# Substitutions in a nanobody against an Lrp/AsnC ligand binding domain

The target was an Lrp/AsnC ligand binding domain-containing protein from Tateyamaria omphalii.

Target sequence: MTTCVFIQIRCRPGSTYKVAEEIALREIHSELYSTSGDYDLLTKVYIPEGQDVGKYINDELLDIEGIERSLTTMTFKVF

Starting nanobody, numbered sequentially along the chain: QVQLVESGGGLVQAGGSLRLSCAASGSISSISTMGWYRQAPGKQRELVAAIFSDGRTRYADSVKGRFTISRDNAKNTVYLQMNSLKPGDTAVYYCNLNSFYGGYMTKYWGQGTQVTVSS

Structure prediction before any mutation:
Amino acid sequence: MTTCVFIQIRCRPGSTYKVAEEIALREIHSELYSTSGDYDLLTKVYIPEGQDVGKYINDELLDIEGIERSLTTMTFKVF
Amino acid sequence: QVQLVESGGGLVQAGGSLRLSCAASGSISSISTMGWYRQAPGKQRELVAAIFSDGRTRYADSVKGRFTISRDNAKNTVYLQMNSLKPGDTAVYYCNLNSFYGGYMTKYWGQGTQVTVSS
Repeated sequence: MTTCVFIQIRCRPGSTYKVAEEIALREIHSELYSTSGDYDLLTKVYIPEGQDVGKYINDELLDIEGIERSLTTMTFKVF
Repeated sequence: QVQLVESGGGLVQAGGSLRLSCAASGSISSISTMGWYRQAPGKQRELVAAIFSDGRTRYADSVKGRFTISRDNAKNTVYLQMNSLKPGDTAVYYCNLNSFYGGYMTKYWGQGTQVTVSS
């Protein structure tokens, strides 16, 4: 029914906590972590049934000030 | 462990005012957002107002100019001043705390306080 995606988010230097607080206000994520490596945050999101995945993420998440880039990983099967 | 306790709800006539309070017990992260959501019967819960750890505020369009959120960090308490209330503001109001600690964002919710605005 709902599509589960994982989104890695790279933030401008100094903006990670501000971005994290903004994401948390949007009742779209199920989990939100800080991470090491090329990206700063990892969030798990269930896309509502009938929504275009790319449009939903763009409209609900990626307009947050401080996000430089993101990488969405689609899932197909839960084992 | 954090607990949130709301107060200040009730019945008020249209055009009236109410002030909601929410106190958090326990230790919370300095990277934390406090806010208020509301849910009317048959509707999805919606953000009403939030105040970020740096003092920035956010309001739903439907309440801008009428509601004011504020925060007392020494008391870990958030307030919502609701002026010019309308029947459409009738809902259960939930206090929310989003606390970022140990690399993880934890969400806390109060039990809710009823606000009823009569016409």

All structures and binding outcomes here were computed, and none was measured experimentally.

## Step 1: K107V

Lys107, in the binder's CDR3, donated a hydrogen bond to the backbone of target Ala24. K107V seemed to diminish predicted affinity sharply. The variant could not be placed reliably on the target. A short, nonpolar valine cannot replace that hydrogen bond, which may explain the loss.

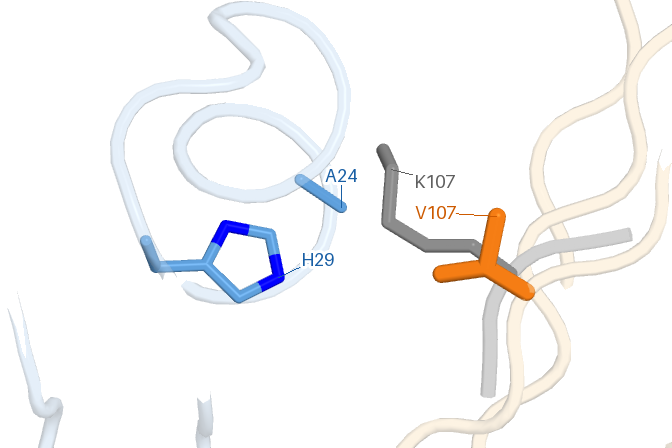
K107V beside target Ala24 and His29, with the old side chain gray, the new one orange and target residues blue. The close-ups each come from a single predicted structure, whose polar contacts are dashed; the text follows the consensus of the predictions, so the two can differ.

## Step 2: S53R

Ser53, in CDR2, hydrogen-bonded to target Glu21 through both its backbone and its hydroxyl. Predicted binding after S53R was far worse than that of the running best, still the starting design. No trustworthy binding mode emerged. Although arginine complements glutamate in charge, it was probably too long for this close pairing.

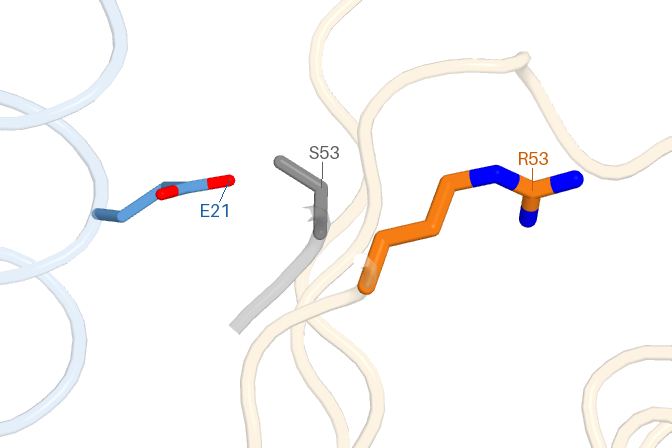
S53R shown with target Glu21.

## Step 3: N96Q

Asn96, at the base of CDR3, only grazed target Leu25. Taken on its own, N96Q appeared to disfavor binding strongly in the prediction. The model found no convincing arrangement of the complex, and so slight an original contact does not explain why.

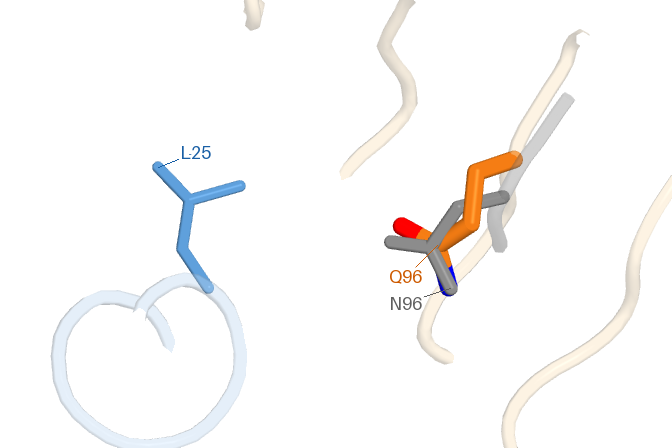
N96Q shown with target Leu25.

## Step 4: T33H

Thr33, in CDR1, hydrogen-bonded to target Glu21 and rested against Leu25, both on one helix. Introducing T33H greatly lowered the binder's predicted affinity. The variant's position on the target was uncertain. An imidazole ring may have been too large for a site so near the helix.

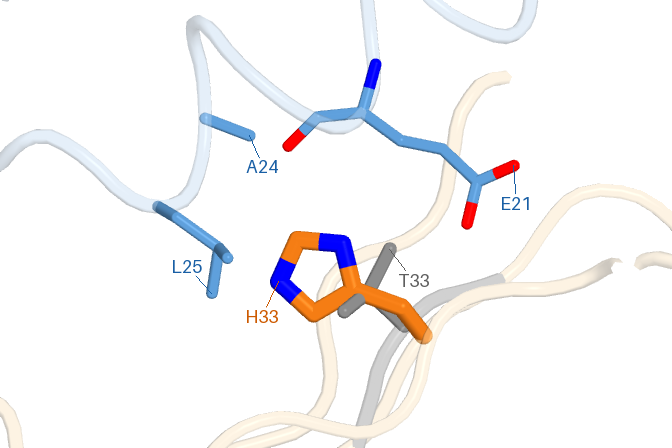
T33H laid onto the earlier design's pose, with target Glu21, Ala24 and Leu25.

## Step 5: G103M

Gly103, in CDR3, made a backbone-to-backbone hydrogen bond with Ser34 on a target strand. G103M was evaluated for its effect on binding, and the computed call was unfavorable. No dependable complex was obtained. Glycine allows close approaches and backbone angles that other residues resist, and the loop may have needed that freedom.

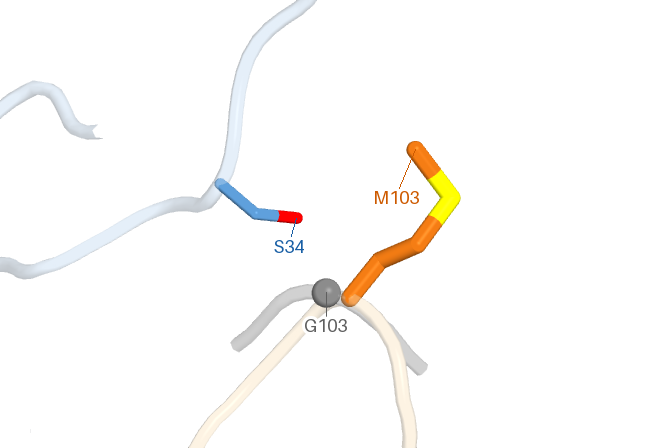
G103M shown with target Ser34.

## Step 6: N96R

The starting design was still the running best, its Asn96 just brushing target Leu25. N96R seemed to enhance predicted affinity and was carried forward.

Arg96 formed a salt bridge with Glu27 in a target loop. Binder Tyr37 traded its hydrogen bond to the Leu25 backbone and its packing against Glu27 for a hydrogen bond to Glu27. Binder Leu47 and Arg58 came against Leu25, while Thr33 left it. Since glutamine had fared badly here, extra length alone was unlikely to be the benefit. A positive charge that could reach the carboxylate was the likelier cause.

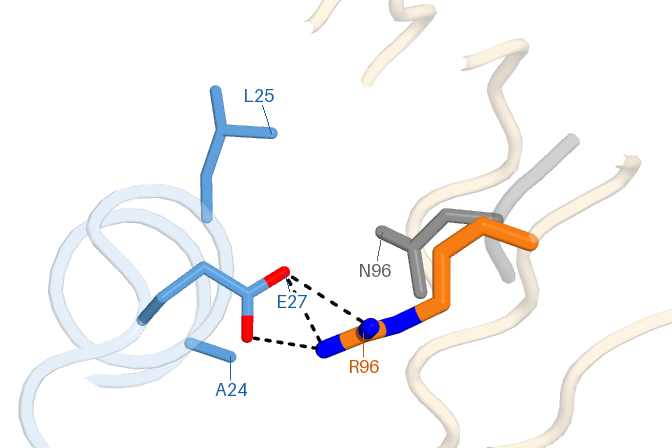
N96R shown with target Ala24, Leu25 and Glu27.

## Step 7: F100W

In the new running best, Phe100 of CDR3 lay against target Tyr17, Tyr33 and Ser34. Predicted binding after F100W was far worse than that of the running best.

Trp100 kept those neighbors and also reached target Ala20, Leu32 and Leu41. However, binder Met105 lost its packing against Ala20 and Leu32, along with its backbone hydrogen bond to Leu32. In this design the larger ring apparently gained its contacts at the expense of a more valuable neighbor.

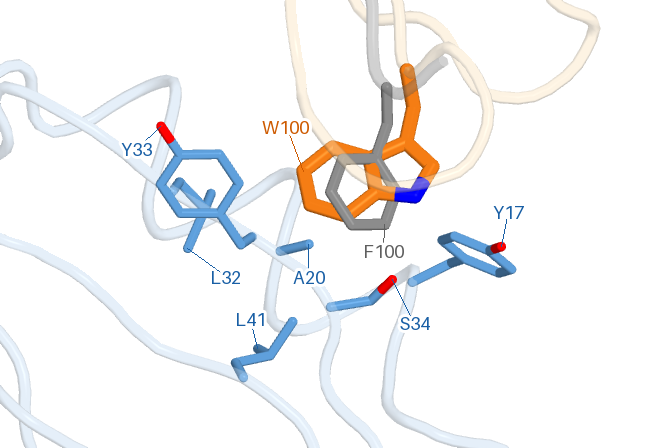
F100W shown with target Tyr17, Ala20, Leu32, Tyr33, Ser34 and Leu41.

## Step 8: S53N

Binder Ser53 still held target Glu21 through backbone and side-chain hydrogen bonds. Taken on its own, S53N appeared to weigh heavily against predicted binding. The variant had no well-defined placement. Asparagine can donate hydrogen bonds too, so this result and the arginine one suggested that serine's compact geometry mattered.

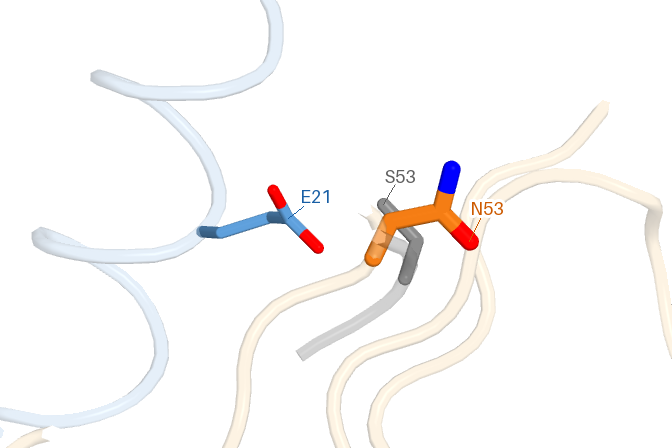
S53N shown with target Glu21.

## Step 9: I31K

Ile31, in CDR1, sat against target Tyr17 and Glu21. Introducing I31K lowered the computed affinity by a wide margin.

Lys31 retained only Tyr17 and formed no salt bridge with Glu21. Binder Phe100 slipped off target Tyr33 and Ser34, and Tyr37 went from hydrogen-bonding Glu27 to simply touching it. A salt bridge between binder Arg56 and target Glu22 did not compensate. Isoleucine's compact, nonpolar shape probably suited the spot better than a flexible, charged chain.

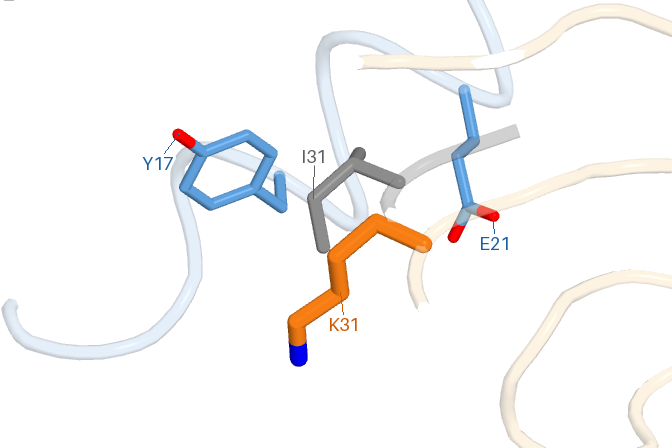
I31K shown with target Tyr17 and Glu21.

## Step 10: T33K

In the running best, binder Thr33 contributed a hydrogen bond to target Glu21. When T33K was evaluated, the predicted effect on binding was strongly unfavorable.

The nanobody adopted a different pose, in which Lys33 lay against target Leu25, hydrogen-bonded to its backbone and formed a salt bridge with Glu27. The long side chain presumably did not fit the original arrangement, and attractive local contacts did not make up for the move.

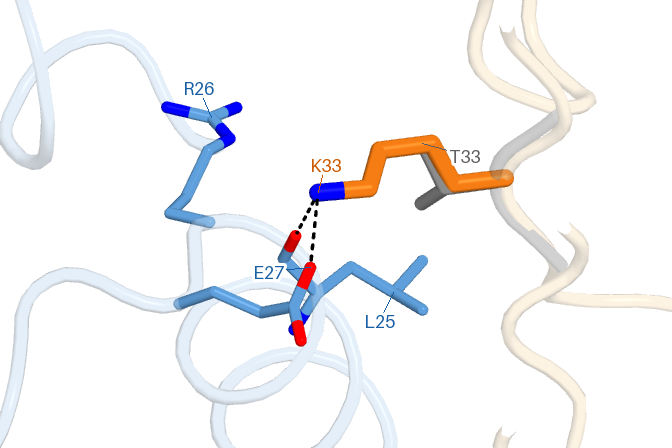
T33K with the old binder laid onto the new pose, beside target Leu25, Arg26 and Glu27.

## Step 11: G103I

Binder Gly103 was paired with target Ser34 through a main-chain hydrogen bond. G103I seemed to diminish modelled affinity severely. As with methionine, the docking was inconclusive. Isoleucine branches right beside the backbone and restricts it more, which could account for the larger penalty.

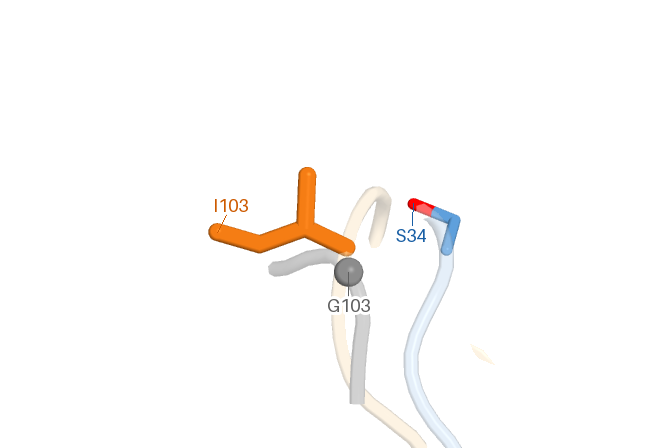
G103I shown with target Ser34.

## Step 12: T33I

This substitution again replaced binder Thr33, the hydrogen-bond partner of target Glu21. Binding after T33I was predicted to be much weaker than that of the running best.

Ile33 made contact with target Glu21, Ala24 and Leu25, and binder Arg56 gained a salt bridge to Glu21. But binder Ser53 lost its hydrogen bonds to Glu21, and Ala50 lost touch with Leu25. Histidine, lysine and isoleucine are all larger than threonine, so crowding against the helix was a plausible common cause.

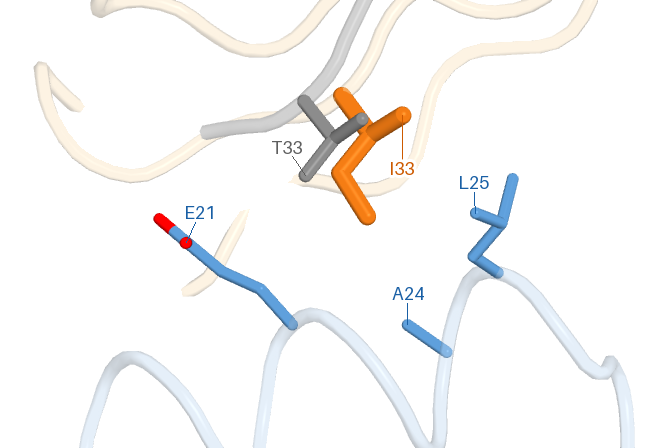
T33I shown with target Glu21, Ala24 and Leu25.

## Step 13: M105V

Met105, in CDR3, nestled among target Ala20, Ala24 and Leu32, and its backbone hydrogen-bonded to that of Leu32. Taken on its own, M105V appeared to disfavor binding in the model.

Val105 made no lasting contact with the target, and binder Phe100 shifted from Tyr33 and Ser34 toward Glu21. New contacts from binder Tyr37 to Glu27 and from Arg56 to Glu22 did not offset this. Valine was probably too short to fill the nonpolar space between helix and strand.

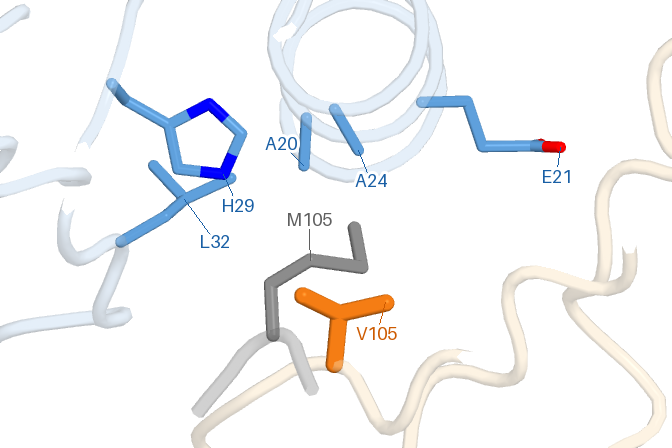
M105V shown with target Ala20, Glu21, Ala24, His29 and Leu32.

## Step 14: F52W

Phe52, in CDR2, leaned on target Glu21 and Leu25. Introducing F52W caused a steep drop in expected affinity. The model could not settle on a bound orientation, perhaps because the bigger indole ring found no room against the helix.

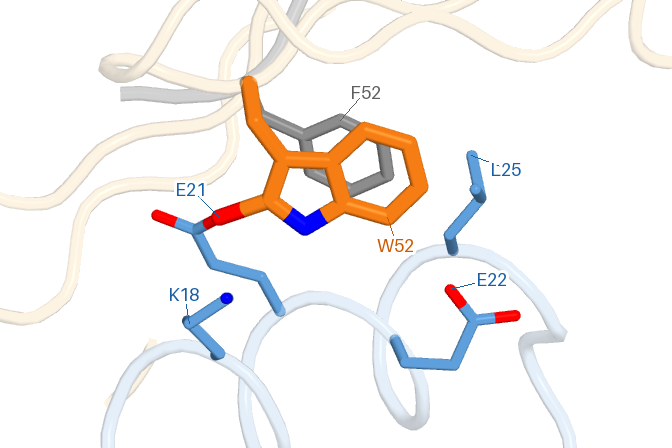
F52W shown with target Lys18, Glu21, Glu22 and Leu25.

## Step 15: F52S

Here the same binder phenylalanine, lying over target Glu21 and Leu25, became serine. F52S was evaluated, and the computed call on binding was favorable. It joined N96R in the running best.

Ser52 still touched both residues. The backbone of binder Ser32 gained a hydrogen bond to Glu21, while Thr33 exchanged its own hydrogen bond for packing against Glu21 and Ala24. Binder Leu47 and Ala50 lost contact with Leu25. Read alongside the tryptophan result, this suggested that removing bulk let CDR1 settle against the helix.

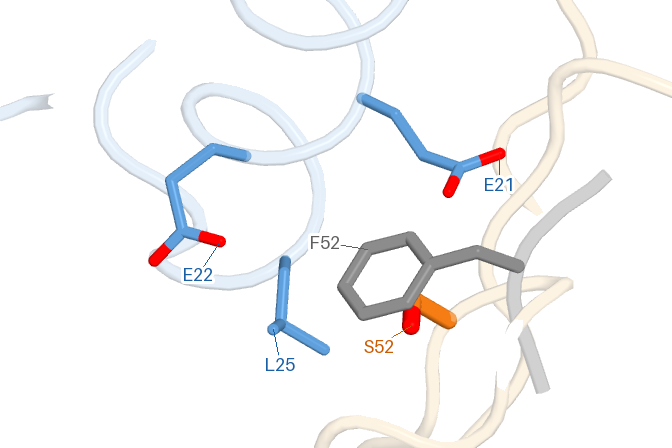
F52S shown with target Glu21, Glu22 and Leu25.

## Step 16: F100V

With Ser52 in place, binder Phe100 contacted target Tyr17 and Ser34. F100V seemed to reduce predicted affinity drastically. Val100 had no persistent partner on the target, and binder Tyr37 lost its hydrogen bond to Glu27. Valine likely lacked the reach and flat surface with which an aromatic ring spanned helix and strand.

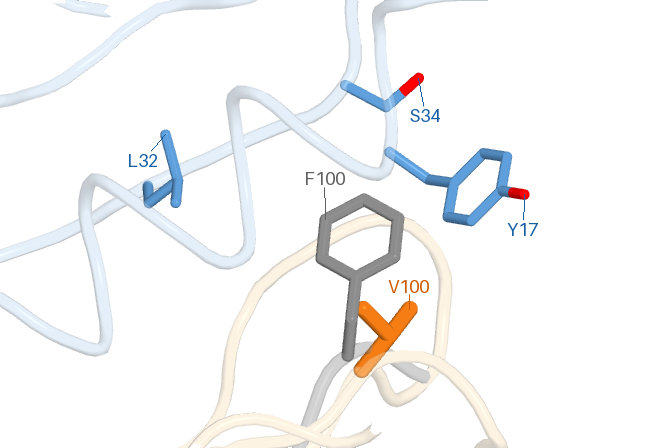
F100V shown with target Tyr17, Leu32 and Ser34.

## Step 17: I31Y

Binder Ile31 now touched only target Tyr17. Modelled binding after I31Y was worse than that of the running best. Tyr31 contacted both Tyr17 and Glu21, and binder Phe100 picked up target Ala20. These added contacts do not explain the decline, although it agreed with the lysine result in favoring isoleucine.

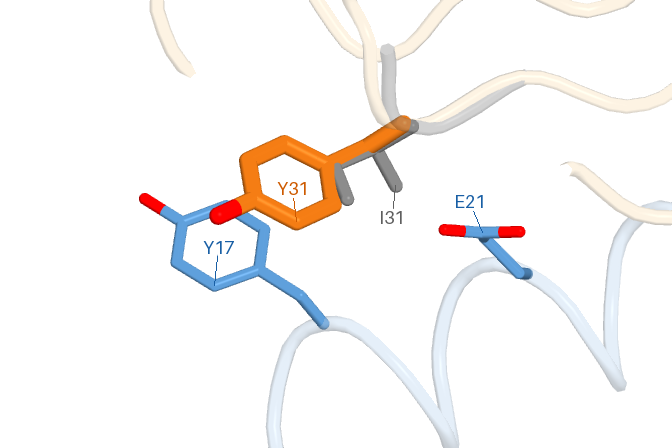
I31Y shown with target Tyr17 and Glu21.

## Step 18: F100W

The substitution from step 7 was now made in the N96R/F52S design, where Phe100 rested on target Tyr17 and Ser34. Taken on its own, F100W appeared to favor predicted binding, and it was kept.

Trp100 covered target Tyr17, Ala20, Leu32, Tyr33 and Ser34, without reaching Leu41. This time binder Met105 retained Ala20, Leu32 and its backbone hydrogen bond. The two tryptophan variants differed only at position 52, so the adjustment around Ser52 probably allowed Trp100 and Met105 to fit together. The value of a substitution could thus reverse with a change in another loop.

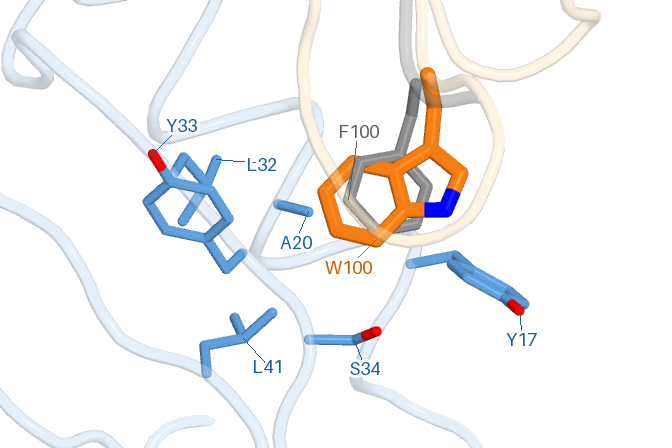
F100W in the Ser52 design, shown with target Tyr17, Ala20, Leu32, Tyr33, Ser34 and Leu41.

## The final design: F52S/N96R/F100W

The overall best carried F52S/N96R/F100W. It was predicted to bind far better than the starting nanobody, and its interface was modelled with confidence.

Final sequence: QVQLVESGGGLVQAGGSLRLSCAASGSISSISTMGWYRQAPGKQRELVAAISSDGRTRYADSVKGRFTISRDNAKNTVYLQMNSLKPGDTAVYYCRLNSWYGGYMTKYWGQGTQVTVSS

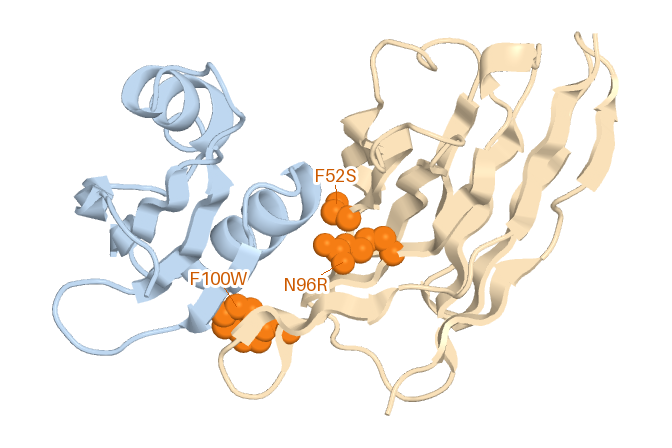
The whole final complex, with the target pale blue, the binder pale orange and the side chains that differ from the start as orange spheres.

## What this target wants from a binder

Along the target helix bearing Glu21, Ala24 and Leu25, the predictions favored small binder residues: threonine at 33 and serine at 52 and 53. Glu21 accepted hydrogen bonds from Ser53 and the Ser32 backbone, and formed a salt bridge with Arg56. Isoleucine at 31 was the preferred partner for nearby target Tyr17.

At the target loop, they favored a long, positive side chain at 96 to pair with Glu27, supported by hydrogen bonds from binder Tyr37 and Asn98. Lysine was preferred to valine at 107, where it finally bonded to the backbone of target His29 and Ser30.

Between the helix and the Leu32–Ser34 strand, they favored an aromatic ring at 100 and a long, nonpolar methionine at 105, with Gly103 and Met105 pairing to the target backbone. Tryptophan at 100 helped only alongside Ser52.

The changes to avoid, by these predictions, were added bulk at 33, 52, 53 or 103, valine at 100, 105 or 107, glutamine at 96, lysine or tyrosine at 31, and new contacts that came at the cost of the hydrogen bonds from Ser53 or Met105.